A minibinder against a Cardiobacterium DUF306 protein

The starting design was a 93-residue minibinder, modelled with one strand and one helix lying against its target, a DUF306 domain-containing protein from Cardiobacterium.

Target sequence: MKKTSQTVGLMTALLLAACQSGASDALKITDDHGNSPQHGGEWILVAGQVKGKTLNVQDGKITLKQDKDAFTGISAINHYRVPVKIRGNTIEHPDEPPTTTLMAGPMEAMRLESDYLEAMRVVNNLKREGDQLTISGDGIELQFRPAR

Starting binder sequence: SRVVVDAGDHRVTFDLEVDGDGQVTLYVRIETAKGRPLHVYILRLPISELRAQRDATLMQNRLVHERVGMSPAEVDAAIAALEAQIDAALAAN

Predicted complex (target, then binder):
Amino acid sequence: MKKTSQTVGLMTALLLAACQSGASDALKITDDHGNSPQHGGEWILVAGQVKGKTLNVQDGKITLKQDKDAFTGISAINHYRVPVKIRGNTIEHPDEPPTTTLMAGPMEAMRLESDYLEAMRVVNNLKREGDQLTISGDGIELQFRPAR
Amino acid sequence: SRVVVDAGDHRVTFDLEVDGDGQVTLYVRIETAKGRPLHVYILRLPISELRAQRDATLMQNRLVHERVGMSPAEVDAAIAALEAQIDAALAAN
């Protein structure tokens, strides 16, 4: 195998930043997160309905943070970044695709992760009421509480 | 190695490399046939872990291909190509 590939270097930098506890530079989308005007801090998913299916949130920890132009976090197993634009209570989805790590885990956690990420692609509304953040739309309702 | 699967209404690109230290990087890009990107997945792990979790890795890939809207036939084609690619990497390392 030819080891001169420059593609490996680029993929490596992007991948390593996404996968580990040093992920503060993971997707370079979090550098302004402390100045997000609407929903700062980290949230944990505590309940969800996805088109008639109840999410089994005990199967894995799902977190959400609103960075400048994305939702990021852990989707039970993997780190994710879902590009969004927030306008008031409306979530818009730009053409930039989501990016996720792809570690395997227990089947139940993988199914929870997949159902959550499918939902996050289509949700269109968010509302914060004190310590409850609700993200919803298209037959989906996700309820979050602060991680702290 | 790079494998491109044109499967019906989708194109999937698998870039799988194993470096000199035995680290595997798998990059999966899923697009519509017209080239609109749907999702990017990245997996990095030692070759020993890929060997230990081969079937789980393939199942996870199947799930994520399904979730971007690929049909069963499209998923089968993409996963068969990935399986061959993984097995070649495992055999070589």
């Amino acid at each position: 195998m030819k080891k001169t590939s420059q593609t490996v270097g680029l993929m490596t930098a992007l991948l390593l930043a996404a996968c580990q506890s040093g992920a503060s530079d993971a997707l370079k989308i979090t550098d302004d997160h402390g100045n997000s005007p609407q929903h700062g801090g980290e949230w944990i998913l505590v309940a969800g309905q996805v088109k008639g299916k109840t999410l089994n949130v005990q199967d894995g920890k799902i977190t959400l943070k609103q960075d400048k132009d994305a939702f990021t976090g852990i989707s039970a197993i993997n780190h994710y970044r879902v590009p969004v634009k927030i306008r008031g209570n409306t979530i818009e989805h730009p053409d930039e695709p989501p990016t996720t790590t792809l570690m395997a885990g227990p089947m139940e956690a993988m199914r929870l992760e997949s159902d959550y990420l499918e939902a996050m692609r289509v949700v269109n509304n968010l509302k914060r009421e004190g310590d409850q953040l609700t993200i919803s739309g298209d037959g989906i309702e996700l309820q979050f509480r602060p991680a702290r | 190695s790079r494998v491109v699967v044109d499967a019906g209404d989708h194109r999937v690109t698998f870039d799988l490399e194993v470096d000199g230290d035995g680290q595997v990087t798998l990059y999966v890009r899923i697009e519509t046939a017209k080239g609109r990107p749907l999702h990017v997945y990245i997996l990095r792990l030692p070759i020993s872990e890929l060997r230990a979790q081969r079937d789980a890795t393939l199942m996870q890939n199947r799930l994520v291909h399904e979730r971007v809207g690929m049909s069963p036939a499209e998923v089968d084609a993409a996963i068969a190509a990935l399986e061959a690619q993984i097995d070649a990497a495992l055999a070589a390392n």

The binder's fourth strand ran alongside a target strand, with V40 and I42 making backbone hydrogen bonds to target P98, T100 and L102. On the binder's first helix, Q60 sat against target L102, A104 and M110, while R67 formed salt bridges with target D115 and E118. All structures and outcomes here were computed, with nothing measured at the bench. Each step was compared with the baseline, the best design up to that point.

1. R44V raised predicted affinity and entered the baseline. On the binder's fourth strand, arginine had only grazed target L15, whereas the valine made a backbone hydrogen bond to target Q20. Valine's branched side chain suits strands, so it may have helped the local geometry, although it cannot form that bond itself.

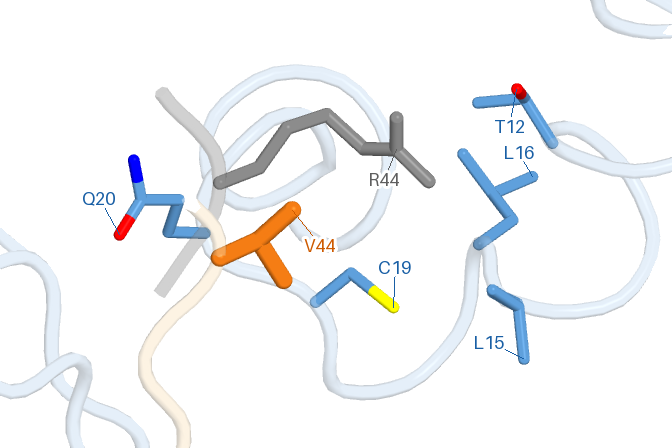
R44V near target L15 and Q20, with the old side chain gray, the new one orange and target residues blue. Throughout, dashed lines are the polar contacts of just the one model drawn; the text counts only contacts that most of the models share.

2. With V40H+I42S+Q60Y, the modelled interface deteriorated sharply. The strand's backbone bonds survived, but binder position 40 traded target T99 for P97. Binder Y60 kept a hydrogen bond to target E113 while losing target M103 and A104. An aromatic ring may fit poorly there, though the strand replacements could share the blame.

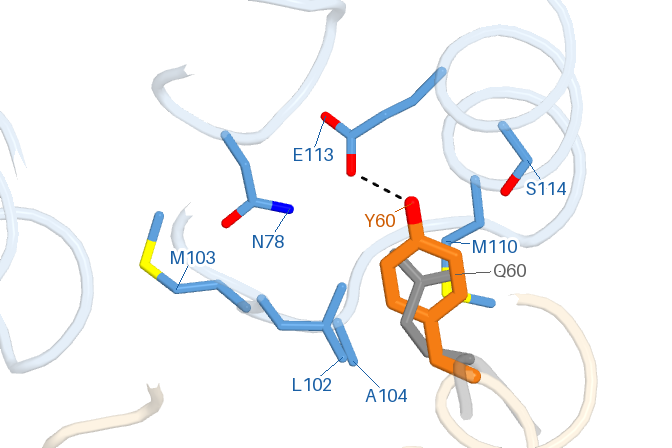
Q60Y among target L102, A104, M110 and E113.

3. Y41G+V44D+Q60K improved the modelled interface, and all three replacements were carried forward. Binder K60 kept glutamine's packing against target L102, A104 and M110 and exchanged its hydrogen bonds for a salt bridge to target E113. Lysine's hydrocarbon stem and charged tip plausibly suit a greasy patch beside an acid. Binder G41 and D44 made only faint contact, while binder V28 gained packing on target L102. No replacement can be credited alone.

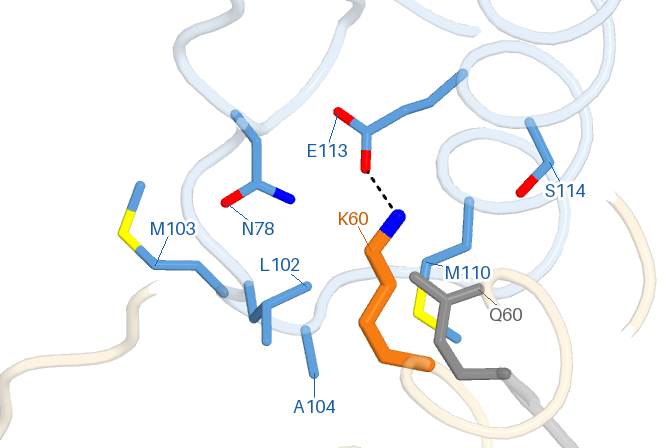
Q60K beside target L102, A104, M110 and E113.

4. Y27I left predicted affinity about level, so the baseline stood. Tyrosine on the binder's third strand had rested against target L15, and isoleucine found no lasting partner, suggesting that this contact contributed little.

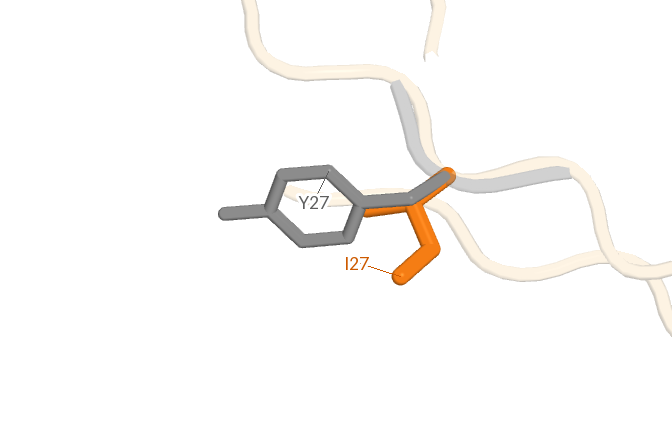
Y27I, with the old binder laid onto the new pose and no target residue near enough to draw.

5. E17K made no appreciable difference to the modelled interface. Glutamate on the binder's second strand had just brushed target V8, and lysine made no steady contact. The charge reversal was probably too peripheral to matter.

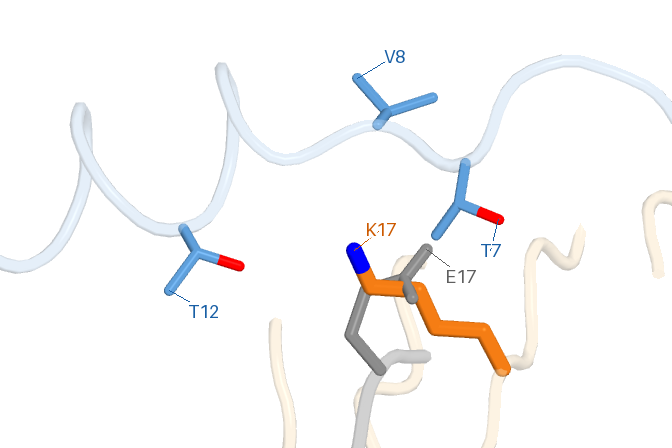
E17K near target T7, V8 and T12.

6. Predicted affinity fell with S1T+L38V+L43F. Binder position 1 stayed clear of the target, and position 38 kept its backbone bond to target R121. Binder L43 had packed against target L102 and M103, but phenylalanine reached only L102. The flat ring may fit that surface less well, though its effect was not isolated.

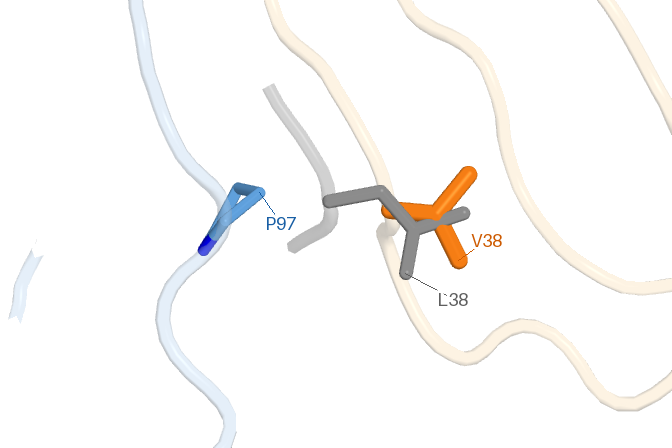
L38V beside target P97.

7. Y27R+V28L+I42V brought no real change in predicted affinity. Binder R27 lost target L15, L28 maintained the contact with target L102, and V42 added packing on target T101 while keeping its backbone bonds. The two conservative hydrophobic replacements seem to have done much the same work as their predecessors.

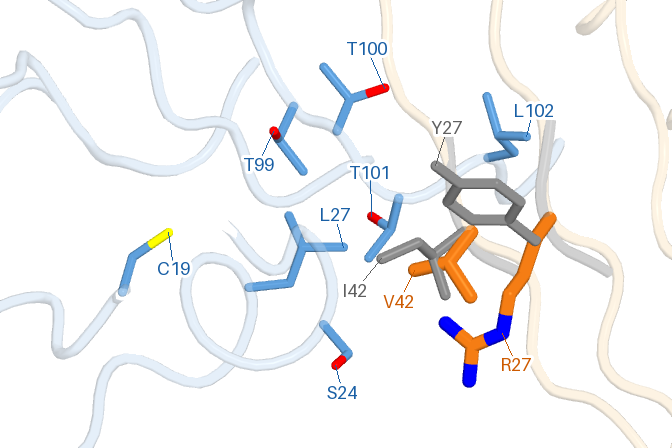
I42V and Y27R with target residues including C19, T100, T101 and L102.

8. The modelled interface held steady under R2V+N61I+L63D. Binder position 2 lost a faint touch on target M11. On the helix, I61 settled against target L102, and D63 gave up packing on target M110 for a hydrogen bond to target S114. Gains and losses may have cancelled.

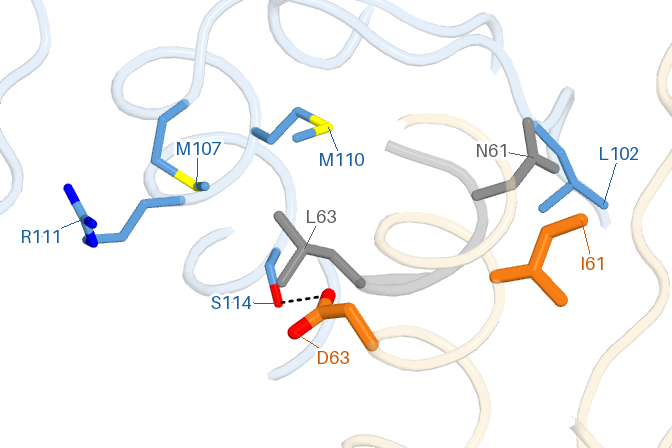
L63D and N61I near target L102, M110, R111 and S114.

9. After R2I+Y27L+I42Q, predicted affinity was much as before. The pose shifted, placing binder L27 against target V8, while I2 had no steady partner. Binder Q42 kept its backbone bonds, lay against target V8 and M11, and hydrogen-bonded to target T12. Reaching this part of the target brought no evident net benefit.

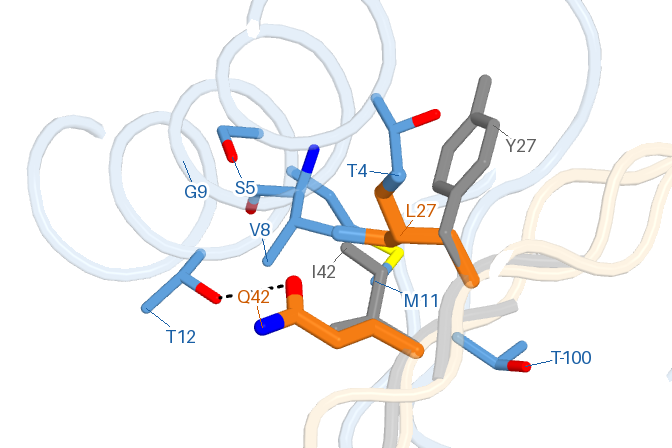
I42Q and Y27L near target V8, M11 and T12, with the old binder laid onto the new pose.

10. V40K was essentially neutral for the modelled interface. In a shifted pose, the lysine leaned on target P97 where valine had met T99. Its backbone bonds to target P98 and T100 persisted, and probably mattered more than the side chain.

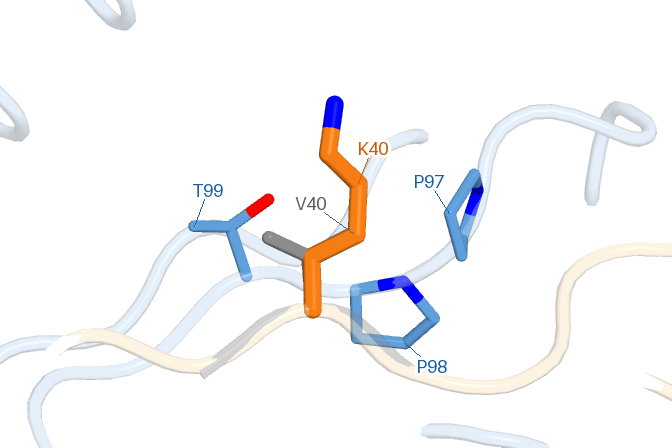
V40K beside target P97, P98 and T99, with the old binder overlaid on the new pose.

11. Y27L on its own scarcely moved predicted affinity. The binder exchanged packing on target L15 for a glancing contact with target M11, again suggesting that the ring at position 27 was dispensable.

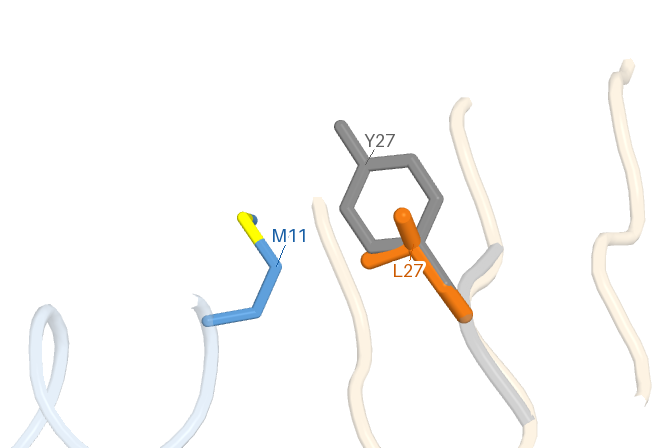
Y27L near target M11, with the old binder overlaid on the new pose.

12. H39S+D44W+K60W caused a steep fall in predicted affinity. Binder S39 lost histidine's hydrogen bonds to target T100 and R121, and W44 found no stable contact. Binder W60 still covered the hydrophobic patch but could not form a salt bridge with target E113. The polar losses at 39, at 60 or at both could explain the fall.

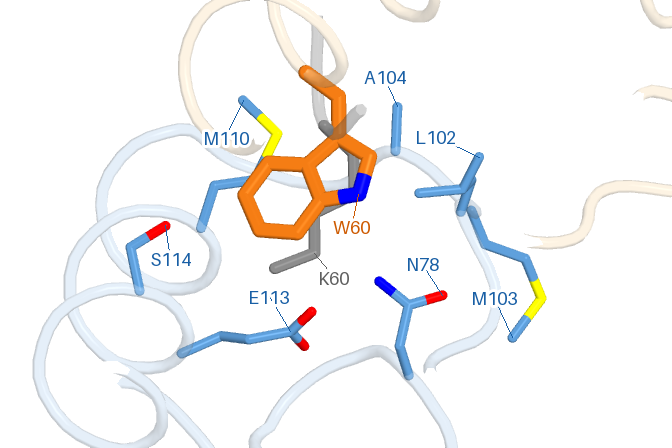
K60W among target L102, A104, M110 and E113.

13. With M59R, the modelled interface was no better or worse to speak of. Methionine on the binder's helix had nestled against target M107 and M110, while arginine only skimmed M107. That packing between methionines appears to have been expendable.

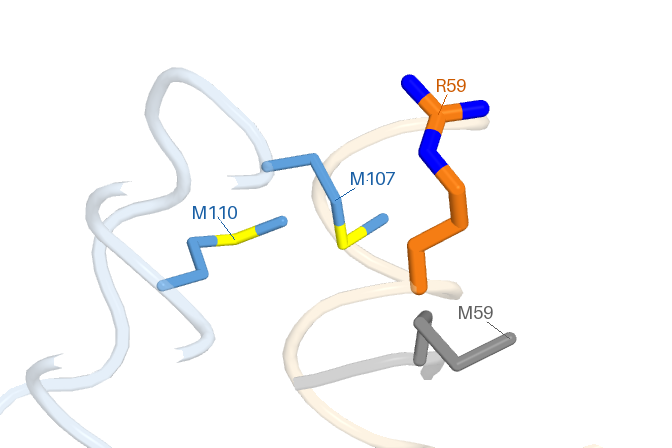
M59R beside target M107 and M110.

14. The modelled interface deteriorated with S1D+L43I+K60S. Binder D1 stayed off the target, and I43 retained target L102 and M103. The short S60 reached only target A104, giving up L102, M110 and the E113 salt bridge. That loss is the likeliest cause, although binder H39 also lost its bond to target R121.

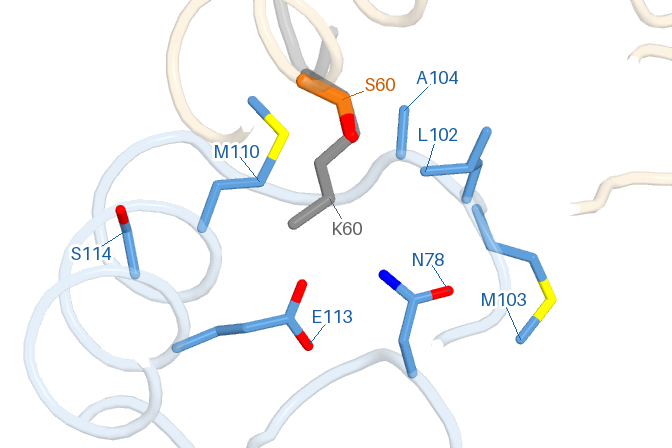
K60S with target L102, A104, M110 and E113.

15. D15M+E17I+K60W sent predicted affinity far below the baseline. The replacements on the binder's second strand removed only marginal contacts with target M11 and V8. Binder W60 pressed against target L102, M110, E113 and S114, but lost A104 and the salt bridge. As the replacement shared with step 12, tryptophan is the main suspect, though it was not tested alone.

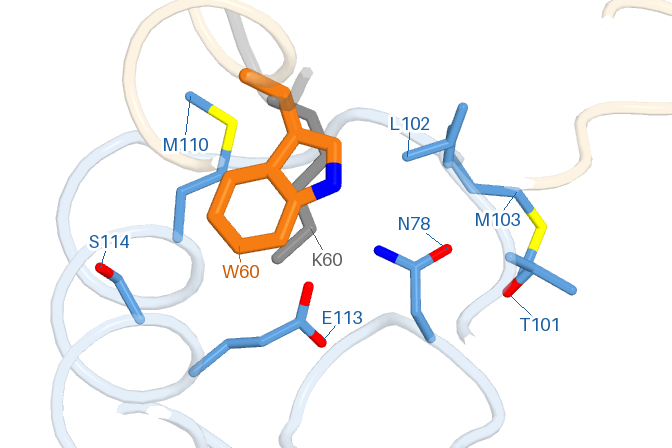
K60W near target L102, M110, E113 and S114.

16. Predicted affinity stayed roughly the same with V40Q+R67S+D76E. Binder Q40 preserved the strand pairing, and E76 on the second helix had no steady contact. Binder S67 lost the salt bridges to target D115 and E118 but hydrogen-bonded to target R121. Removing arginine's positive charge from near target K53 and R111 may have offset the loss.

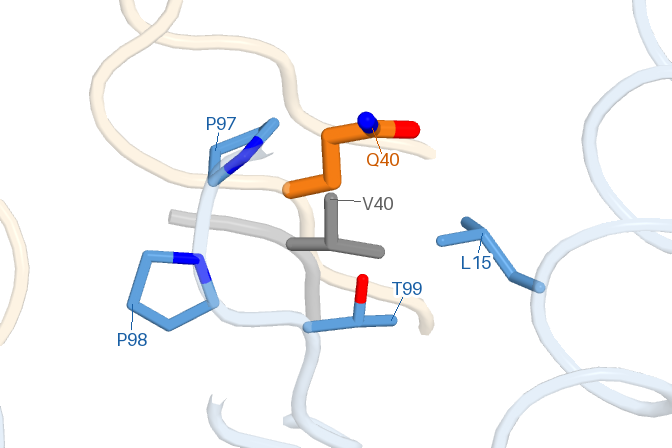
V40Q near target L15, P97, P98 and T99.

17. I42L left the modelled interface on a par with the baseline. Leucine kept the backbone bonds to target T100 and L102 and added packing against target V8 and M11. As in step 9, those extra contacts brought no clear gain.

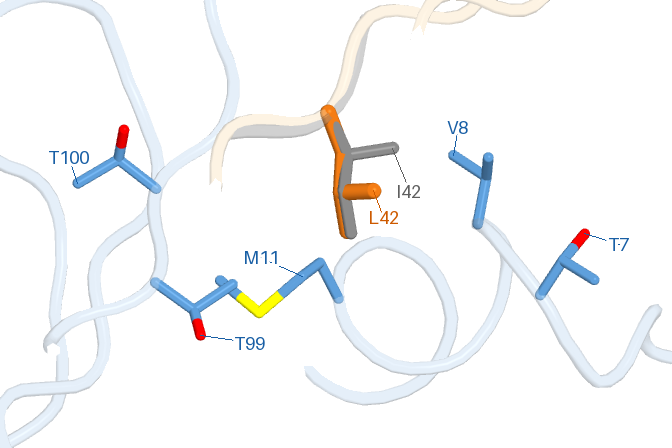
I42L near target V8, M11 and T100, with the old binder laid onto the new pose.

The best design in the series was the baseline set at step 3. It differed from the start by Y41G+R44D+Q60K, with much higher predicted affinity and a confidently modelled interface.

Final binder sequence: SRVVVDAGDHRVTFDLEVDGDGQVTLYVRIETAKGRPLHVGILDLPISELRAQRDATLMKNRLVHERVGMSPAEVDAAIAALEAQIDAALAAN

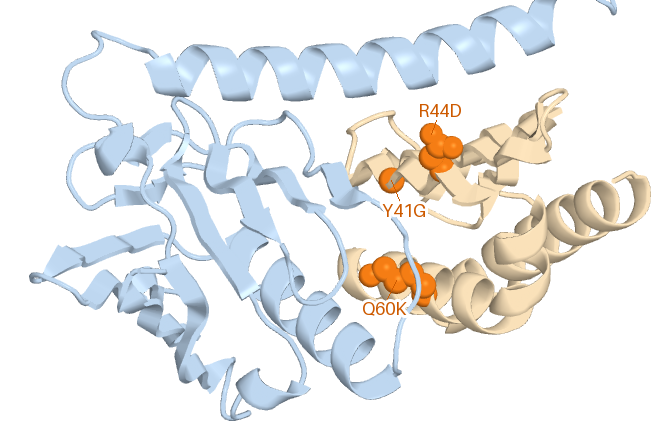
The final complex, with the target pale blue, the binder pale orange and side chains that differ from the start as orange spheres.

For this target, the predictions favor a binder that pairs a strand with target P98 to L102 and lays a helix beside it. Binder positions 40 and 42 supply the backbone bonds and accepted several side chains, although histidine and serine there belonged to a much poorer variant. Around them, the favored designs keep a hydrogen-bonding histidine at 39 and an aliphatic residue at 43 that reaches target L102 and M103.

The strongest apparent preference is for lysine at binder position 60, long enough to lie across target L102, A104 and M110 and charged to pair with target E113. The predictions argue against aromatic rings or a short serine there, with the caution that positions 39, 43 and 60 were only ever changed alongside others. Binder positions 27, 59, 63 and 67 looked more forgiving, and extra packing on target V8 and M11 offered no clear rise in predicted affinity.